# Mutating a nanobody against a Bacillus GNAT acetyltransferase

The target is a GNAT family N-acetyltransferase from Bacillus.

Target sequence: MFSYDVTNELTLASLQLDDADTLLELIQENQAHLGEWLPWVHHCKSIEDVKTFIQSTQTIYNEQKGLEAGIKLNDQLIGVFRLTFNQKIGNIGYWIRQDVQGRGIVTTIVKYMTETFSSKVDDFLSRRSCSK

Starting nanobody, numbered sequentially along the chain: QVQLVESGGGLVQAGGSLRLSCGASGTIGKIKDMGWYRQASGKQRELVASISSGGSTEYADSVKGRFTISRDNAKNTVYLQMNSLKPEDTAVYYCKAEILQGGYNNIYWGQGTQVTVSS

A model of the two together, with the target as the first chain:
Amino acid sequence: MFSYDVTNELTLASLQLDDADTLLELIQENQAHLGEWLPWVHHCKSIEDVKTFIQSTQTIYNEQKGLEAGIKLNDQLIGVFRLTFNQKIGNIGYWIRQDVQGRGIVTTIVKYMTETFSSKVDDFLSRRSCSK
Amino acid sequence: QVQLVESGGGLVQAGGSLRLSCGASGTIGKIKDMGWYRQASGKQRELVASISSGGSTEYADSVKGRFTISRDNAKNTVYLQMNSLKPEDTAVYYCKAEILQGGYNNIYWGQGTQVTVSS
């Protein structure tokens, strides 16, 4: 669907249904540190719940409201990055597995996406509108 | 819906001081990091100072010794005391907050406040 090479090792890529098993494992492995903030995480226990989430990320992108993508480090899914637009304001959310935190990964992604989308908002919308 | 509101910007002579404030409203989530960034005309936004929930600070080299970041966790407010201001400090100053809410580390930005330092 889409992919952004942030660095040689770090990629933001659209989530596919084939990612569902891996994503479920990541959510479950990180449930302890996320569970205080995610009442619905305790209800997201099935592969079908994760597939529903993956489909919702495609809706956000298709409706030109932003993107919600997998973070891949050396081709391994380590978390999720979200950029959504509400009017002119971009809202960023993310989570990554706990053992890769503190390595500057999120800072690198945010810098890349801020540079890419703040200067190319029209380009992002034109790509979706002009998929010729 | 979280809002960050900056105040305290303005016009000041070189060598002067300003104190910026940024209050976060509309959140029940846990505020982890807060900080200040600036963007001069035609340049990229750059970190000025940040402060964690535990009080750890980081400063850009260009402001060390002149600027002090602090936060009041009870008021969800971050401050930037800017002393010995130079014309090179002229920029729009943006508040940033990282808030753990809804299963995400959410990054919010304020609308910015102009700081202008005249010689």

All structures and outcomes here are computed predictions, and none has been measured.

## 1. K30V+Y104I

K30V+Y104I, which changes CDR1 and CDR3 together, is predicted to impair binding severely. In the starting nanobody, K30 rests against target W37, while Y104 hydrogen-bonds to target E68 and lies across the strand residues V80, R82, G93, Y94 and W95. The mutant cannot be placed on the target with confidence. Isoleucine has neither the broad ring nor the hydroxyl, which makes position 104 the likelier culprit, though the pair does not separate the effects. The starting sequence remains the baseline.

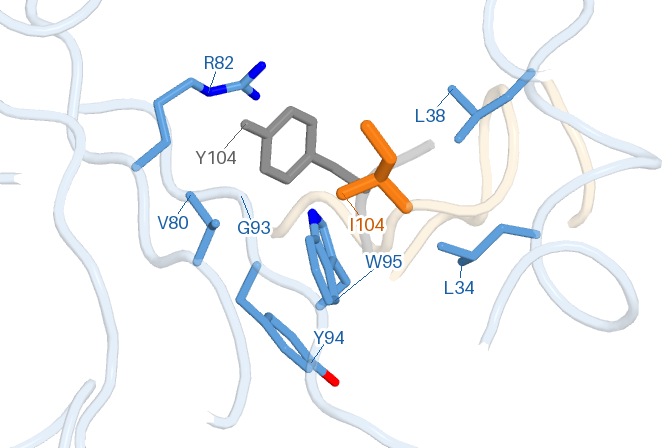
Y104I laid onto the earlier design's pose, with the old side chain gray, the new one orange, and target residues including V80, R82, Y94 and W95 blue. In every panel, a dashed line is a polar contact in that particular model; the text goes by what most predictions agree on, which may be fewer bonds.

## 2. L100P

L100P, in CDR3, is superior to the baseline by the score. Proline sits against target W37 as leucine did, but the nanobody shifts. Its K32 and S53 now reach W37 too, and the backbone of its G103 hydrogen-bonds to target W40. Proline restricts the backbone and may hold the loop in a shape that suits these helical tryptophans. L100P is carried forward.

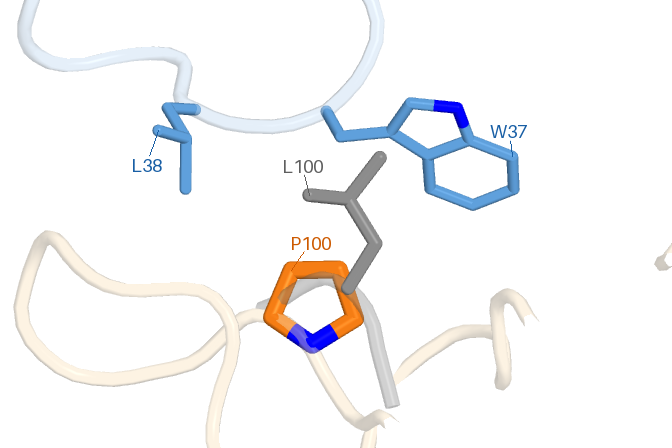
L100P beside target W37 and L38.

## 3. Y104Q+I107Y

The CDR3 pair Y104Q+I107Y is far inferior by the score. In the baseline, Y104 covers the target's strand surface and bonds to its E68, and I107 pairs backbone to backbone with target I92 while touching I92 and Y94. No reliable pose emerges for the mutant. Glutamine can hydrogen-bond but offers no aromatic face, and tyrosine adds bulk beside the backbone pairing, so either could contribute. Both are dropped.

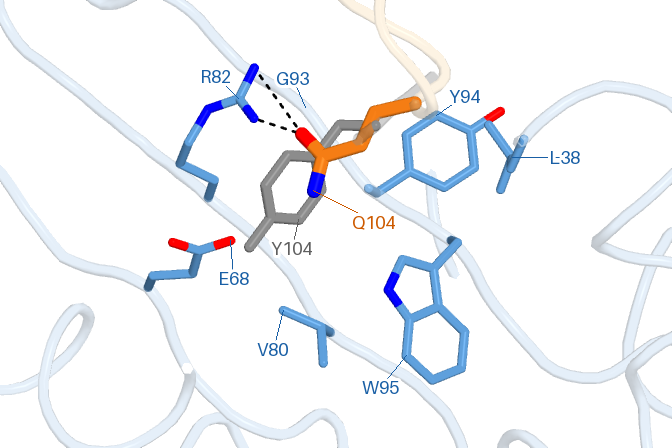
Y104Q among target residues including E68, V80, R82, Y94 and W95.

## 4. Y108K

Y108K, at the end of CDR3, is predicted to be harmless but brings no gain. Tyrosine and lysine alike only graze target N91, which probably explains why exchanging a ring for a charge matters so little. The baseline keeps Y108.

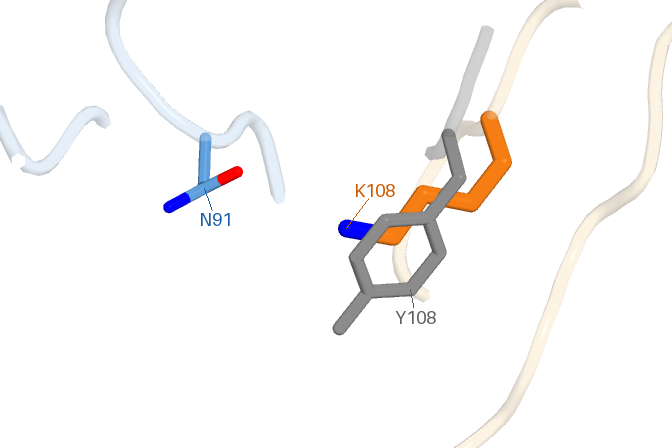
Y108K near target N91.

## 5. K32Y

In CDR1, K32Y is predicted to be harmful. Tyrosine keeps the lysine's contact with target W37 and adds a hydrogen bond to target Q101. The pose moves, however, and nanobody N105 exchanges a hydrogen bond to the backbone of target Y94 for a different one to the same residue. Accommodating the ring may cost more than the new bond returns. K32 stays.

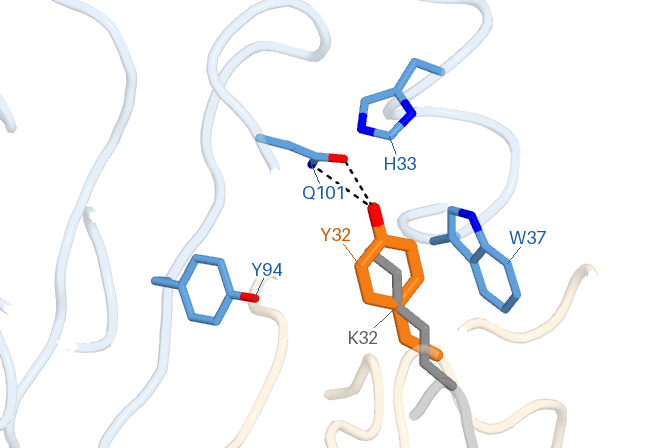
K32Y with target H33, W37, Y94 and Q101.

## 6. N105L

N105L, in CDR3, is predicted to improve binding. Asparagine lies against target Y94 and bonds to its backbone through both main chain and side chain. Leucine gives up the side-chain bond, preserves the main-chain pairing and the packing, and also reaches target L38. The space between a leucine and a tyrosine ring seems better served by a hydrophobic group than by an amide. N105L joins L100P in the baseline.

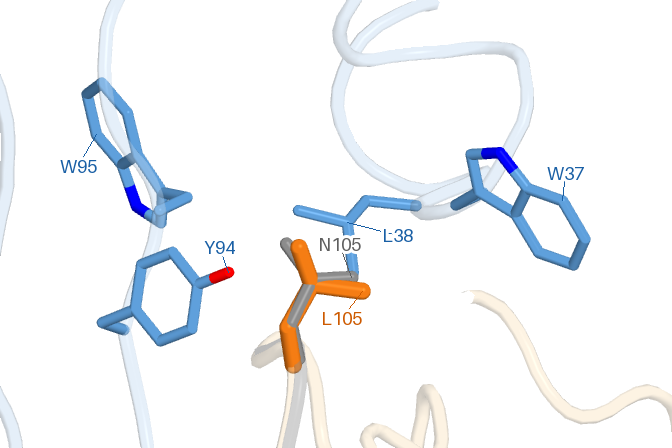
N105L with target W37, L38, Y94 and W95.

## 7. K32D+N106Y

Combining K32D in CDR1 with N106Y in CDR3 gives a design that is inferior by the score. Aspartate still touches target W37. Tyrosine retains the asparagine's hydrogen bond to target R82 and adds packing against target N91, I92 and G93. These contacts do not explain the loss. The accompanying shift in pose or the charge reversal at position 32 may matter, but neither mutation can be singled out, and neither is kept.

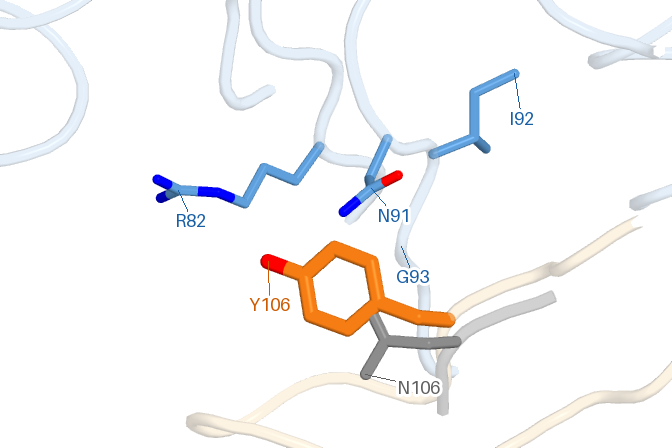
N106Y beside target R82, N91, I92 and G93.

## 8. I31P

I31P, in CDR1, leaves the score essentially unchanged. Either residue makes only glancing contact with target W37, so there appears to be little to win or lose here. The baseline retains I31.

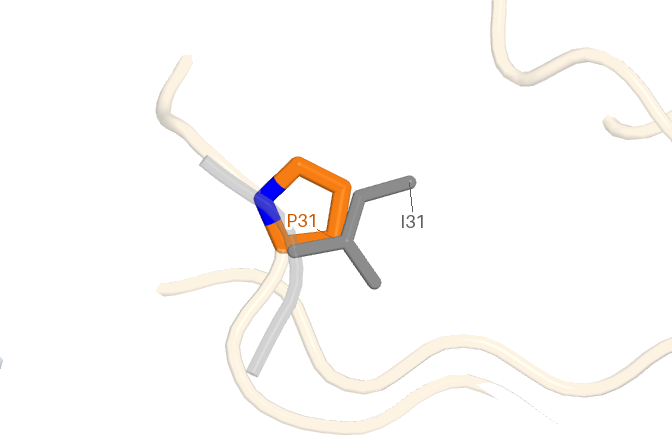
I31P, with no target residue close enough to be drawn.

## 9. G103R+Y104E

G103R+Y104E, at adjacent CDR3 positions, is predicted to be about neutral for binding. Arginine keeps the glycine's backbone bond to target W40, lays its side chain against target W40 and F53, hydrogen-bonds to S56 and forms a salt bridge with E68. Glutamate at 104 stays against target R82, G93 and Y94 and makes a salt bridge with R82. It loses the tyrosine's contacts with V80 and W95, however, and puts a negative charge near E68 in place of a hydrogen bond.

Gains at 103 plausibly offset losses at 104, although the pair alone cannot establish that. The baseline is unchanged.

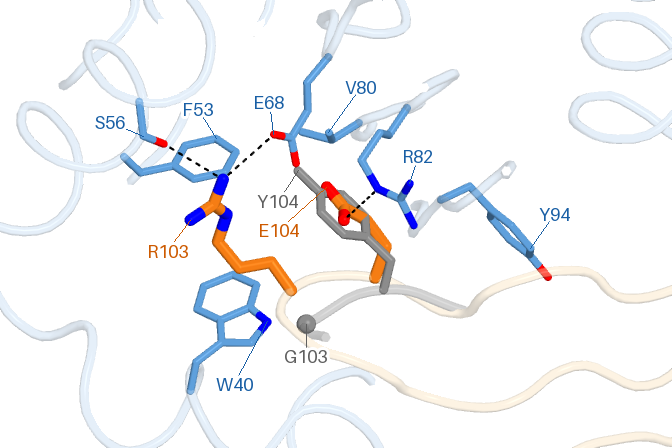
G103R+Y104E with target residues including W40, F53, S56, E68 and R82.

## 10. E98M+Y104Q

E98M+Y104Q, both in CDR3, is predicted to be very harmful. Baseline E98 lies against target Y94 and hydrogen-bonds to it, while the Y104 ring contacts the same residue and the surrounding strands. With both replaced, the model finds no convincing placement. Y104Q also appears in design 3, which casts suspicion on it, but each time it has a partner. The pair is discarded.

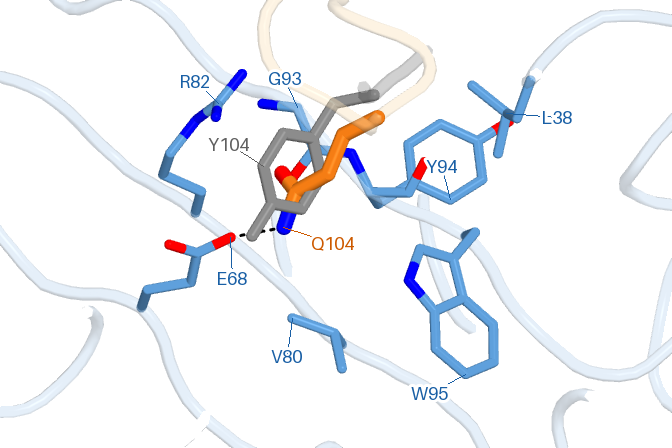
Y104Q with target residues including E68, R82, Y94 and W95.

## 11. I107F

By the score, the CDR3 mutation I107F is inferior to the baseline. Phenylalanine preserves the isoleucine's backbone pairing with target I92 and its contact with Y94, and extends to V106 and V110 on a target helix. In the nanobody framework, Y37 gains packing and a hydrogen bond with target T107, and Q44 bonds to target E115. Nothing in these added contacts accounts for the decline. I107 is retained.

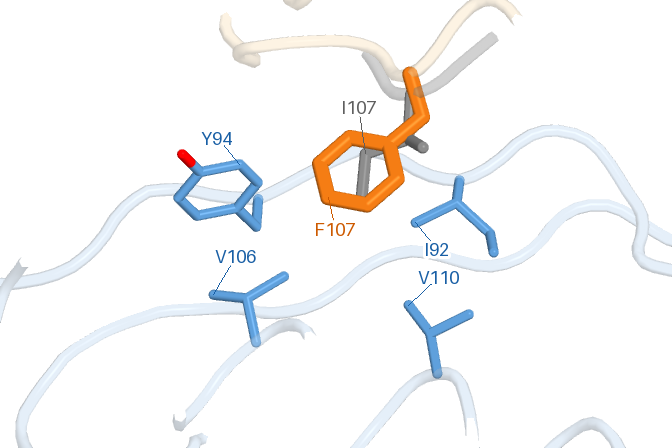
I107F with target I92, Y94, V106 and V110.

## 12. K32I

K32I, in CDR1, is predicted to impair binding. Isoleucine meets target W37 as lysine does, but nanobody S53 loses its contact with that ring. Tyrosine and isoleucine each do worse here, as does the pair containing aspartate, suggesting that lysine's flexible chain or positive charge suits the site. The baseline keeps K32.

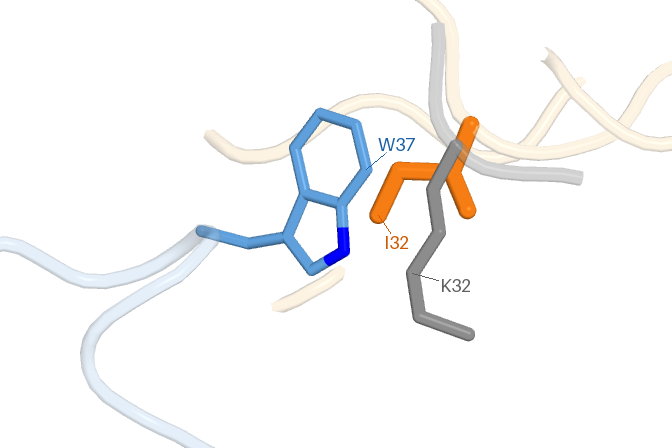
K32I next to target W37.

## 13. S53Y+G103L

S53Y+G103L, spanning CDR2 and CDR3, is predicted to be helpful. Tyrosine takes over the serine's contact with target W37. Leucine preserves the backbone bond to target W40 and adds a side chain against target W40 and F53, an aromatic surface that glycine cannot cover. The new contacts point toward position 103, though this design does not isolate it. Both mutations enter the baseline.

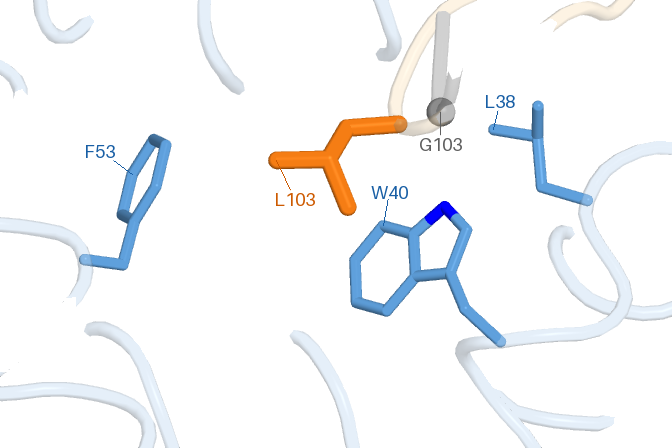
G103L with target L38, W40 and F53.

## 14. Y53N

With Y53N in CDR2, the design is level with the baseline by the score. Asparagine contacts target W37 just as tyrosine does. The ring therefore seems dispensable, which supports the inference that L103 supplies much of the preceding gain. Y53 remains.

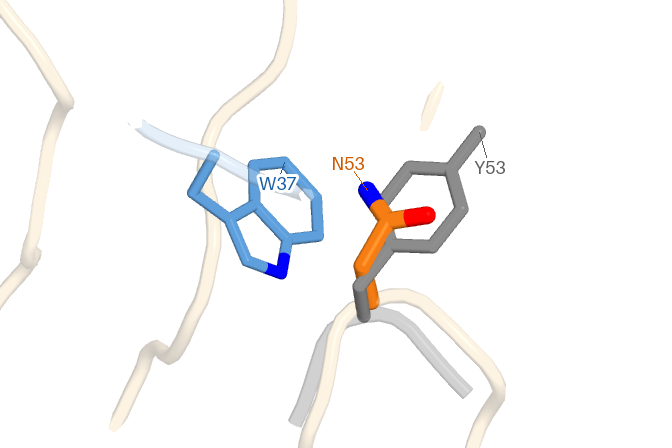
Y53N beside target W37.

## 15. Y104V

Y104V, in CDR3, is predicted to impair binding greatly. Valine still touches target R82, G93 and Y94, but it loses the hydrogen bond to E68 and the packing against E68, V80 and W95. Here the effect belongs to position 104 alone. A short hydrophobic side chain apparently cannot replace a ring that spans the strands and carries a hydroxyl to the carboxylate. Y104 is kept.

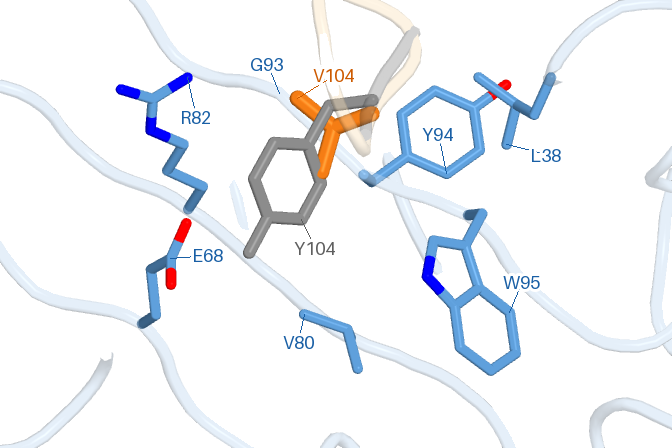
Y104V among target residues including E68, V80, R82, Y94 and W95.

## The final design

The best design is number 13, which carries S53Y+L100P+G103L+N105L. It is far superior to the starting nanobody by the score, and its interface is predicted with confidence.

Final sequence: QVQLVESGGGLVQAGGSLRLSCGASGTIGKIKDMGWYRQASGKQRELVASISYGGSTEYADSVKGRFTISRDNAKNTVYLQMNSLKPEDTAVYYCKAEIPQGLYLNIYWGQGTQVTVSS

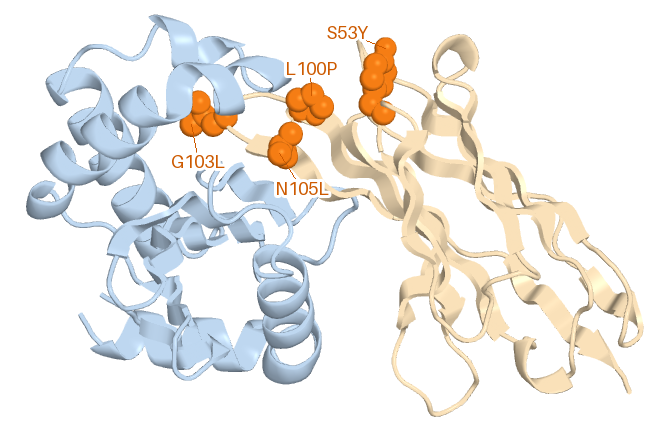
The whole final complex, with the target pale blue, the nanobody pale orange, and the side chains that differ from the start as orange spheres.

## What this target wants from a binder

The predictions favor a CDR3 that pairs its backbone with the target's strand, position 105 with Y94 and position 107 with I92, and sets a tyrosine at 104 across V80, R82 and G93 through W95, within bonding reach of E68. Nanobody E98 and N106 add hydrogen bonds to target Y94 and R82, and framework Q44 bonds to target E115, though none of these is tested alone.

Around that core, the favored side chains are hydrophobic: proline at 100 against target W37, leucine at 103 against W40 and F53, and leucine at 105 against L38 and Y94. Nanobody K30, K32 and Y53 also gather on target W37. Lysine is the best residue tried at 32, whereas 53 accepts asparagine, and the peripheral positions 31 and 108 tolerate the changes made.

Above all, the predictions argue against replacing Y104. Every design without it does far worse, except the one pairing glutamate with R103, which only breaks even. They also disfavor replacing K32 or putting an aromatic ring at 107. Added contacts are not enough to justify a mutation, since K32Y and I107F both gain some and are still predicted to impair binding.